# Side-chain replacements in a minibinder against a polymer-forming cytoskeletal protein

The target was a polymer-forming cytoskeletal protein from Gemmatimonadota.

Target sequence: MHRCWRSVLIRSKKDRERERAAEGPSQGGEGVISIIGPGVSVVGDVETPGSIRIEGRLTGSIRARKAVVVGRDGAVDGEIETADAIIAGSVVGTLKASSRLELQASARIEGTIRAATIKVEEGASVNGDLGMSTSSSSDPGDPSDAG

Starting binder sequence: HSNLNINELFKEARKKYEEIKEYGYYRYKYEDDGKKYYADALVGVDKNGKLKARIKIHPKSSPDEVPEMSEEEFEKFVKEFEDFLYN

Predicted complex (target, then binder):
């Protein structure tokens, strides 16, 4: 006899389900997708209203309104602030993903994670604090000193 | 100041998977700055034998009431986890 800890009205989805097509990709393409390629090293702050992929190394801060993807060979030392984040590489410092965070098996994070929902694969390493995404002290859309 | 530990979650889930061969649902309480929060976690083994988890943290505005996901929210949470687990 198998145990059923889900006595709520949760339908079993072990039968083939095809609802992943209900949400189109139309809103994710807002603005530019920026790329810091392999072998590139950036020291400084990066801001985009869209998304950015890190395949090289960045020391400093990233503020992306849509998404940050740190590739398997990518490394960020500093702060990431975004809505969605996918981490397959290295992050040392603070990672704030106000909406969704995905940690892939090769992810290595040292420091603080703040997120509301997290998807994680076995193999991911997190050394540090994992907590609730709080409202930032300033708007996530304005990275400059003036606010 | 979260005490939710992903490695501990996976150790628990691996033991459960060996017993029931299905993904599990876990609820954790944690404290941050003296306030209580919930983390709901679905954890399972994919077709490649790797553990995967989806975790949702519920902010609390009142210490008296334990926030519950609505039926629709929970169904979506489960659906999105199953898509992550099986795809």
């Amino acid at each position: 006899m198998h145990r059923c800890w889900r006595s709520v009205l949760i339908r079993s989805k072990k039968d083939r389900e095809r609802e992943r097509a209900a949400e189109g990709p139309s809103q994710g393409g807002e603005g530019v997708i920026s790329i810091i390629g392999p072998g590139v090293s950036v020291v400084g702050d990066v801001e985009t209203p869209g998304s950015i992929r890190i395949e090289g190394r960045l020391t400093g801060s990233i503020r992306a309104r849509k998404a940050v993807v740190v590739g398997r060979d990518g490394a960020v030392d500093g702060e990431i602030e975004t809505a969605d984040a996918i981490i397959a590489g290295s992050v040392v410092g603070t990672l704030k993903a106000s909406s969704r965070l995905e940690l892939q098996a090769s992810a290595r994070i040292e420091g603080t994670i703040r997120a509301a929902t997290i998807k994680v694969e076995e193999g991911a390493s997190v050394n540090g604090d994992l907590g609730m995404s709080t409202s930032s002290s300033s708007d996530p859309g304005d990275p400059s000193d003036a606010g | 100041h979260s005490n939710l530990n992903i490695n501990e979650l996976f150790k628990e889930a691996r033991k459960k998977y060996e017993e029931i061969k299905e993904y599990g649902y876990y609820r954790y309480k944690y404290e941050d700055d003296g306030k209580k929060y919930y983390a709901d976690a679905l954890v399972g083994v994919d077709k490649n034998g790797k553990l995967k988890a989806r975790i949702k943290i519920h902010p609390k505005s009142s210490p008296d009431e334990v926030p519950e996901m609505s039926e629709e929210e929970f169904e979506k949470f489960v659906k999105e986890f199953e898509d992550f687990l099986y795809n």

All structures described here, like every gain, loss and lack of effect, were estimated by computation rather than measured.

## Around the target's V120–E122 segment

The first design carried the binder replacements R14V/K52G/K79G. R14, in helix 1, had formed a salt bridge with target E122, and K52, in strand 3, had rested against target E121, while K79 in helix 2 had no stable contact. The combination was predicted to be damaging relative to the starting binder, which remained the working design. No reliable binding mode emerged. Losing two positive charges beside the glutamates may have contributed, as may placing flexible glycines in a strand and a helix.

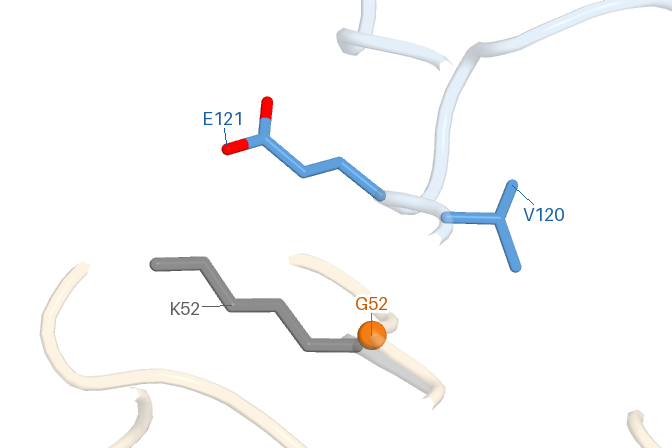
K52G beside target V120 and E121, with the old side chain in gray, the new residue in orange and the target in blue. Throughout, dashed lines are the polar contacts of just the one model drawn; the discussion ignores those that don't recur across predictions.

Y37F/A53N/N87E altered one contacting residue, A53, whose backbone was hydrogen-bonded to that of target V120. This design was predicted to be deleterious and could not be placed with confidence. Asparagine, a poor strand former, may have disturbed the pairing, although its effect was not isolated.

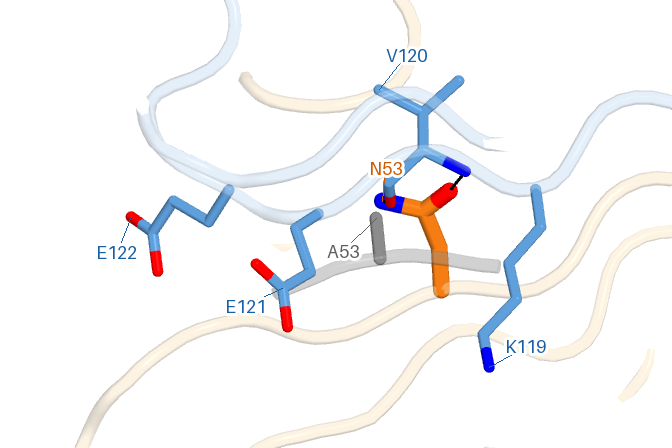
A53N with target residues K119 to E122.

In L51R/E75L, the leucine had lain against target E122 and hydrogen-bonded to it through the backbone, whereas E75 had no lasting partner. The pair was predicted to be damaging. The complex became uncertain, and the loss could not be assigned to either replacement.

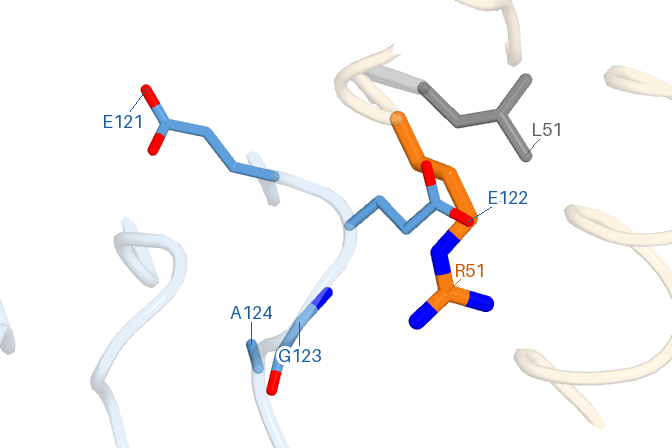
L51R with target residues E121 to A124.

N87T changed the binder's C-terminal residue, which made no steady contact. It was predicted to be neutral and was not retained. The binder shifted, but threonine engaged the target no more than asparagine had.

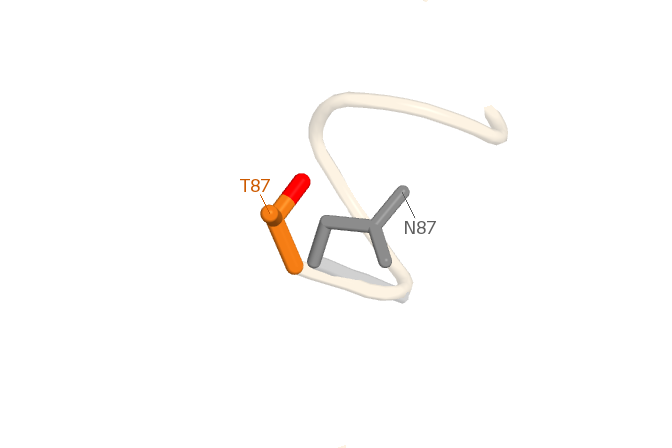
N87T, with no target residue near enough to be shown.

## The central strand pairing and its flanks

R14L/Y23K replaced both the arginine paired with target E122 and a helix 1 tyrosine that met target W5 through packing and a backbone hydrogen bond. A deleterious effect was predicted, with no dependable arrangement of the chains. Both designs lacking R14 had now fared poorly, consistent with a useful salt bridge, but both had contained other replacements.

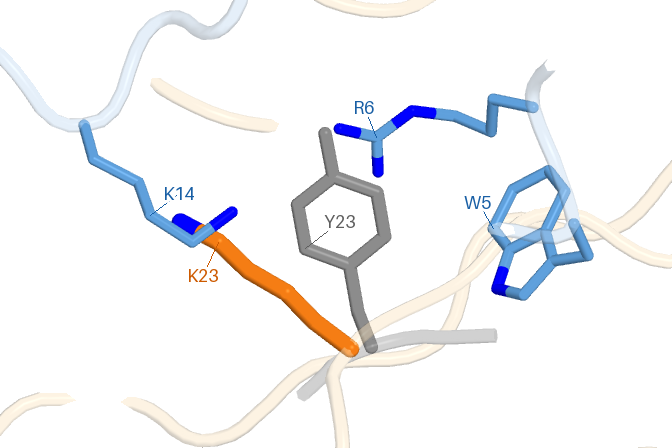
Y23K near target W5, R6 and K14.

S2I/P59K combined a change at a non-contacting loop serine with one at the strand 3 proline that lay against target M132. It was predicted to be damaging, and the binder's position was left unresolved. A charged lysine may suit the methionine less well than a compact, nonpolar proline.

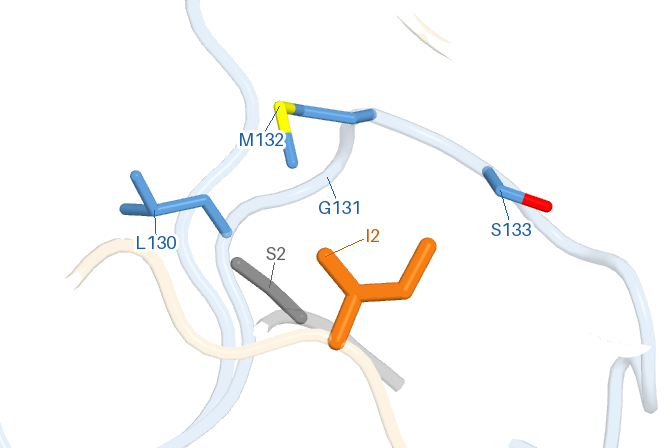
S2I with target residues L130 to S133.

The next design was F10R/D83A. From helix 1, F10 had covered target V120, E121 and E122, while D83 had no regular contact. The replacements were predicted to be deleterious and gave no well-defined complex. Although arginine complements glutamate in charge, it probably could not reproduce the ring's packing against the valine. A contribution from D83A was not excluded.

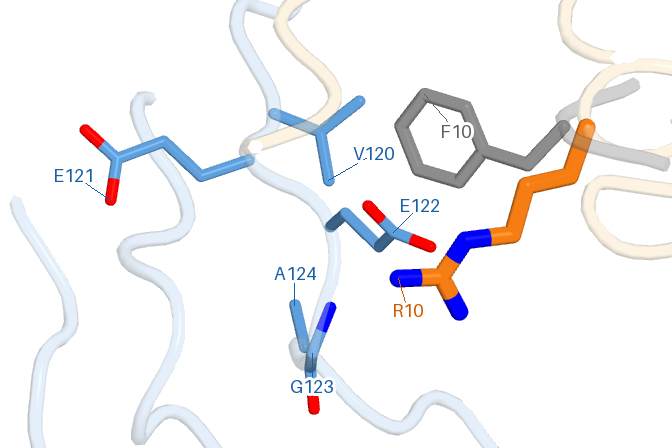
F10R with target residues V120 to A124.

A53Y changed only the alanine paired with the backbone of target V120. Tyrosine was predicted to be damaging, and no clear binding mode remained. Because tyrosine is generally comfortable in strands, limited space offered a better common explanation for this result and the design containing A53N.

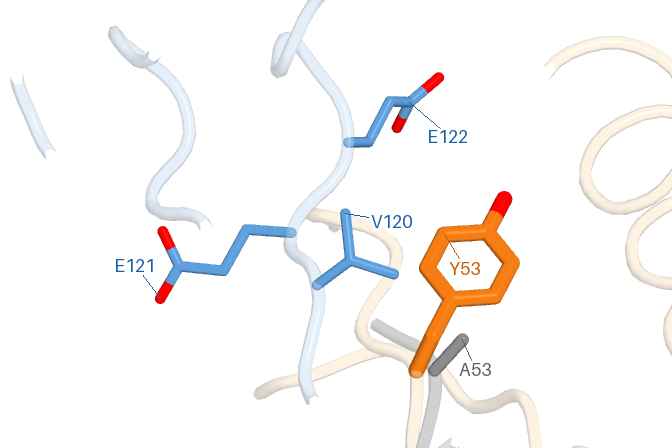
A53Y beside target V120, E121 and E122.

L51H, also made alone, replaced the leucine lying against target E122. The prediction was for a deleterious effect, with the binder no longer reliably positioned. Histidine can make the same backbone hydrogen bonds, which suggested that the leucine side chain itself mattered.

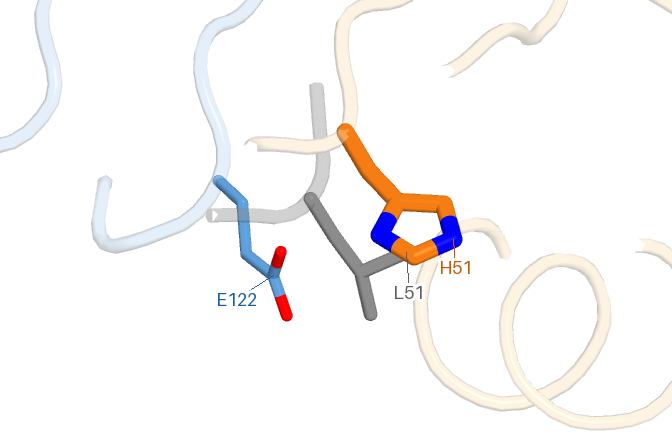
L51H next to target E122.

With L51K, the same contact with target E122 was offered a positive charge. This too was predicted to be damaging and left the complex ill-defined. Taken together, the arginine, histidine and lysine designs suggested that nonpolar packing at position 51 helped hold the backbone in place, and that an opposite charge was no substitute.

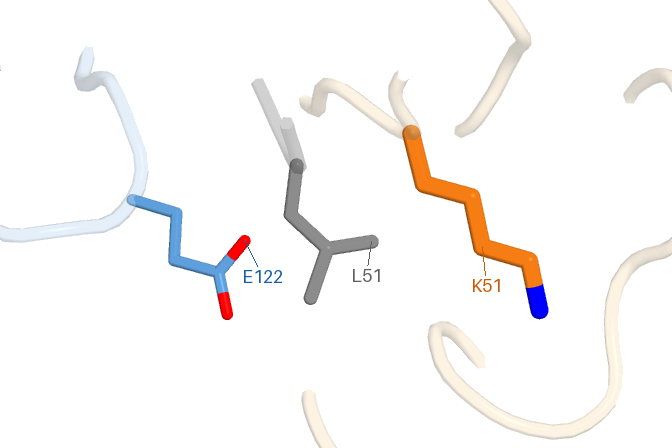
L51K next to target E122.

S2A/F84Y involved the free loop serine and a helix 2 phenylalanine that lay across target K119, V120 and E121. The pair was predicted to be tolerated, and the working design was unchanged. In a shifted complex, A2 remained unengaged, while Y84 packed only against target K119 and hydrogen-bonded to the backbone of target V120. The new bond may have offset the lost packing.

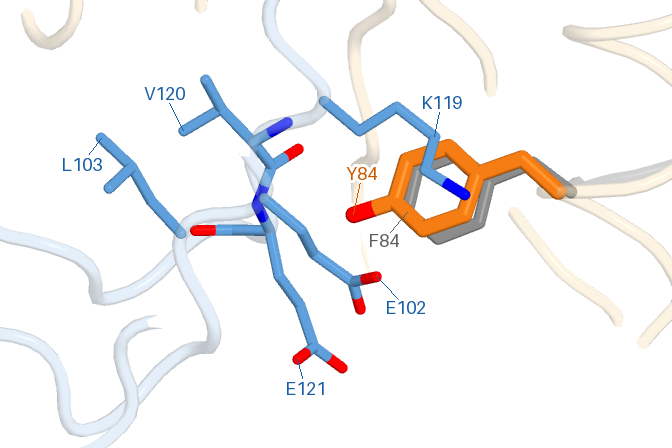
F84Y among target E102, L103 and K119 to E121.

I55T altered a strand 3 residue whose backbone paired with target I118. Threonine was predicted to be deleterious, yielding no trustworthy placement. Since both residues are β-branched and favor strands, the likelier cause was a loss of hydrophobic bulk supporting the paired strand.

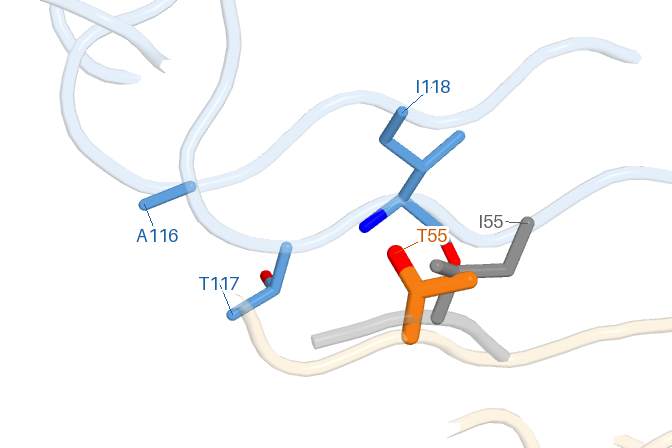
I55T opposite target A116, T117 and I118.

## The target's terminal segments

Y25W enlarged a loop residue that had rested on target W5. It was predicted to be advantageous and entered the working design. The pose changed, and W25 lay against P143 in the target's C-terminal tail. The broader indole ring may have provided a better packing surface, without necessarily being specific for that proline.

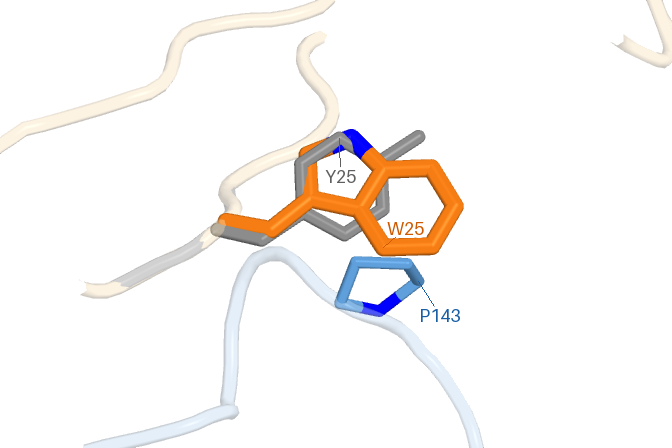
Y25W with target P143.

On this background, K16L/I20L/R27L introduced three leucines. K16 had by then formed a salt bridge with target D145, R27 had grazed target D142, and I20 had no persistent contact. The set was predicted to be severely damaging, with no credible complex. Removing two positive charges near the acidic tail may have been costly in this pose, or the leucines may have disturbed the binder's fold.

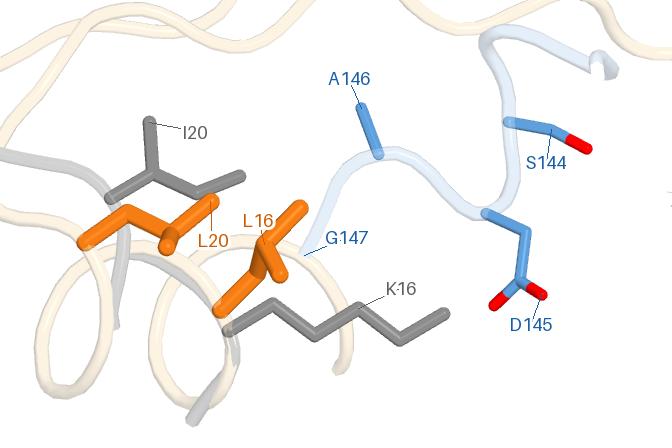
K16L and I20L near target residues S144 to G147.

## The target strands around T117 and L130

R54L replaced a strand 3 arginine that had hydrogen-bonded to target T117 and leaned on target K119. Predicted to be beneficial, it was carried forward with Y25W. Leucine packed against both target residues, and as the binder shifted, its N3 gained a hydrogen bond to target D129. Leucine plausibly suited the threonine methyl group and the lysine's aliphatic stem, while removing a repulsion between like charges.

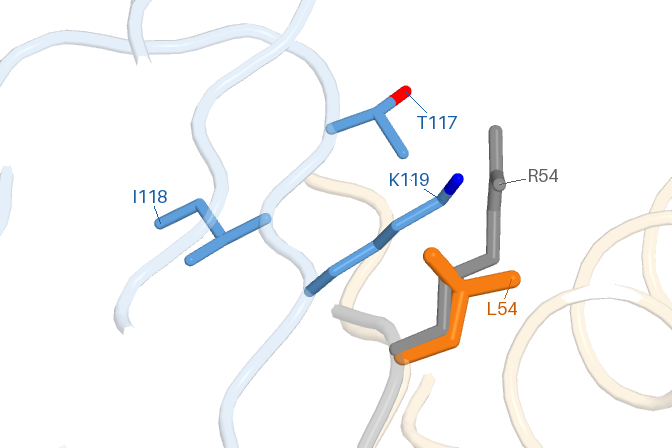
R54L opposite target T117, I118 and K119.

Y30G/Y86N removed two tyrosines. Y30, in strand 1, had only brushed target L130, G131 and M132, and Y86, in helix 2, had no settled contact. The pair was predicted to be advantageous, and both replacements were kept. Neither new residue engaged the target steadily, but the binder moved. Its N7 hydrogen-bonded to the backbone of target V126, and its D32 formed a salt bridge with target R114 and lay against target G131, while the N3 bond was lost. Removing a bulky ring may have permitted this rearrangement, although neither replacement could be credited alone.

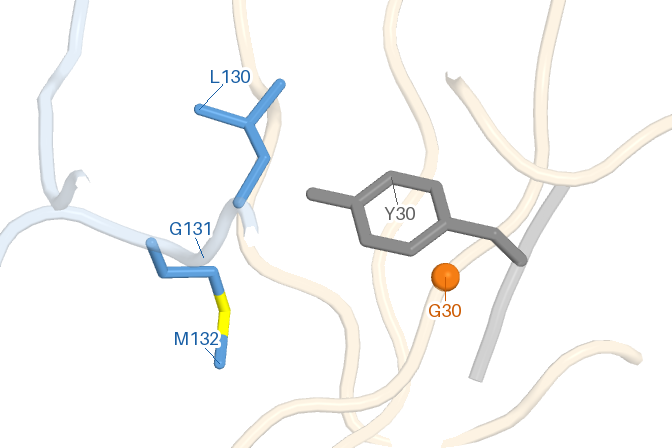
Y30G beside target L130, G131 and M132.

## The binder's N-terminal loop and first helix

K16N replaced the helix 1 lysine, which no longer had a steady partner in the working design. The effect was predicted to be neutral, and the design was not adopted. N16 was likewise unengaged, and binder I6 lost its packing against target V126. The lysine's charge thus appeared dispensable in this arrangement.

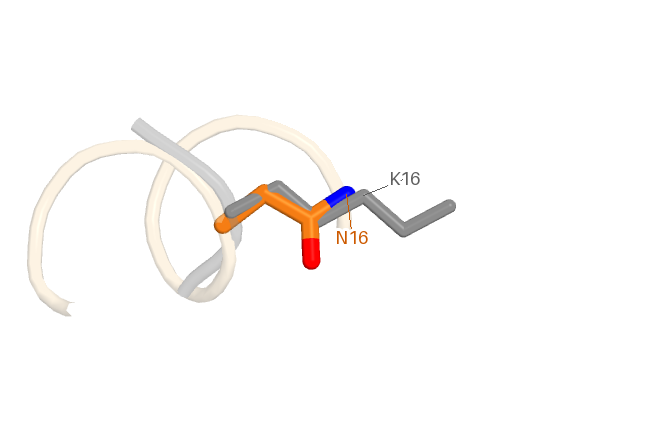
K16N, with no target residue close enough to appear.

N3H/K16N/D33L combined that replacement with two in loops; none of the three original residues was in steady contact. This combination was predicted to be beneficial and became the working design. H3 made only glancing contact with target C4, and N16 and L33 had no stable partners. In the shifted complex, however, binder L4 and L9 packed against target W5, and the backbone of binder N5 hydrogen-bonded to it. The recently gained contacts of binder N7 and D32 disappeared. Enclosing the tryptophan may have outweighed those losses, but the replaced residues' own contacts did not explain the gain.

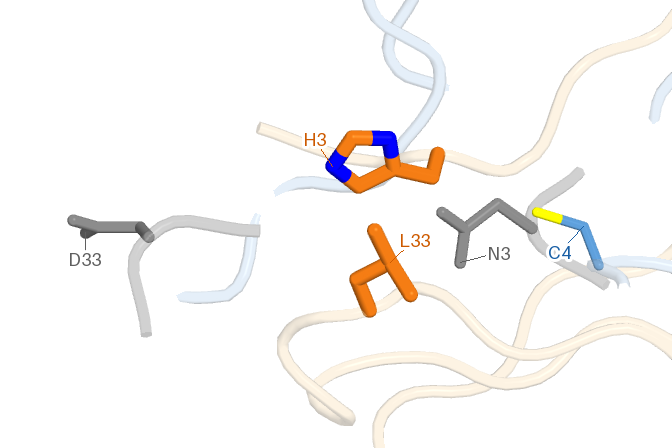
N3H and D33L, shown with target C4.

S2I was then made alone, at a serine that lightly touched target D129 and L130. It was predicted to be tolerated and was not carried forward. I2 packed against target R3, while binder E31 lost its backbone pairing with target C4, perhaps an even exchange. The result pointed toward P59K as the cause of the earlier S2I/P59K loss, although the backgrounds differed.

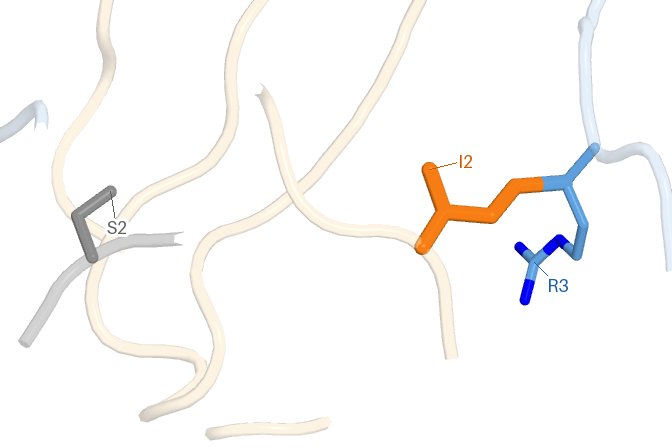
S2I with target R3.

## The interface as a whole

The best design overall carried N3H/K16N/Y25W/Y30G/D33L/R54L/Y86N. Together these replacements were predicted to be strongly advantageous relative to the starting binder, and the interface was modelled with confidence.

Final binder sequence: HSHLNINELFKEARKNYEEIKEYGWYRYKGEDLGKKYYADALVGVDKNGKLKALIKIHPKSSPDEVPEMSEEEFEKFVKEFEDFLNN

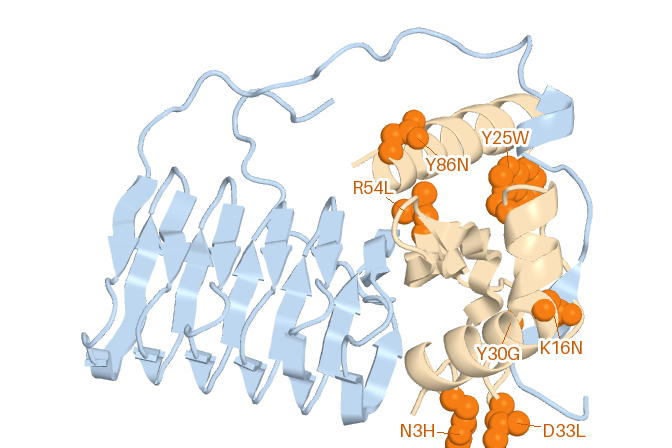
The final complex, with the target in pale blue, the binder in pale orange and the side chains that differ from the start as orange spheres.

The predictions favored a binder that paired with two stretches of target backbone. In strand 3, binder residues 51, 53, 55 and 57 bonded to target E122, V120, I118 and A116, as they had at the start. In strand 1, binder R27, K29 and E31 had come to pair with target V8, R6 and C4. Nearby, target W5 was surrounded by binder L4, L9, Y28, A39 and A41, and binder W25 now lay against target R11 and S12.

Single replacements gave the clearest side-chain preferences: leucine at binder position 51, a small residue at 53, leucine over arginine at 54, hydrophobic isoleucine at 55 and tryptophan over tyrosine at 25. Combined replacements supported, less directly, keeping aromatic F10 over target V120, R14 paired with target E122 and P59 against target M132, while position 84 accepted either phenylalanine or tyrosine. The predictions disfavored crowding position 53, making position 51 or 55 polar, and introducing K16L/I20L/R27L together. They also argued against exchanging a well-packed nonpolar residue for a positive one merely because a target glutamate lay nearby.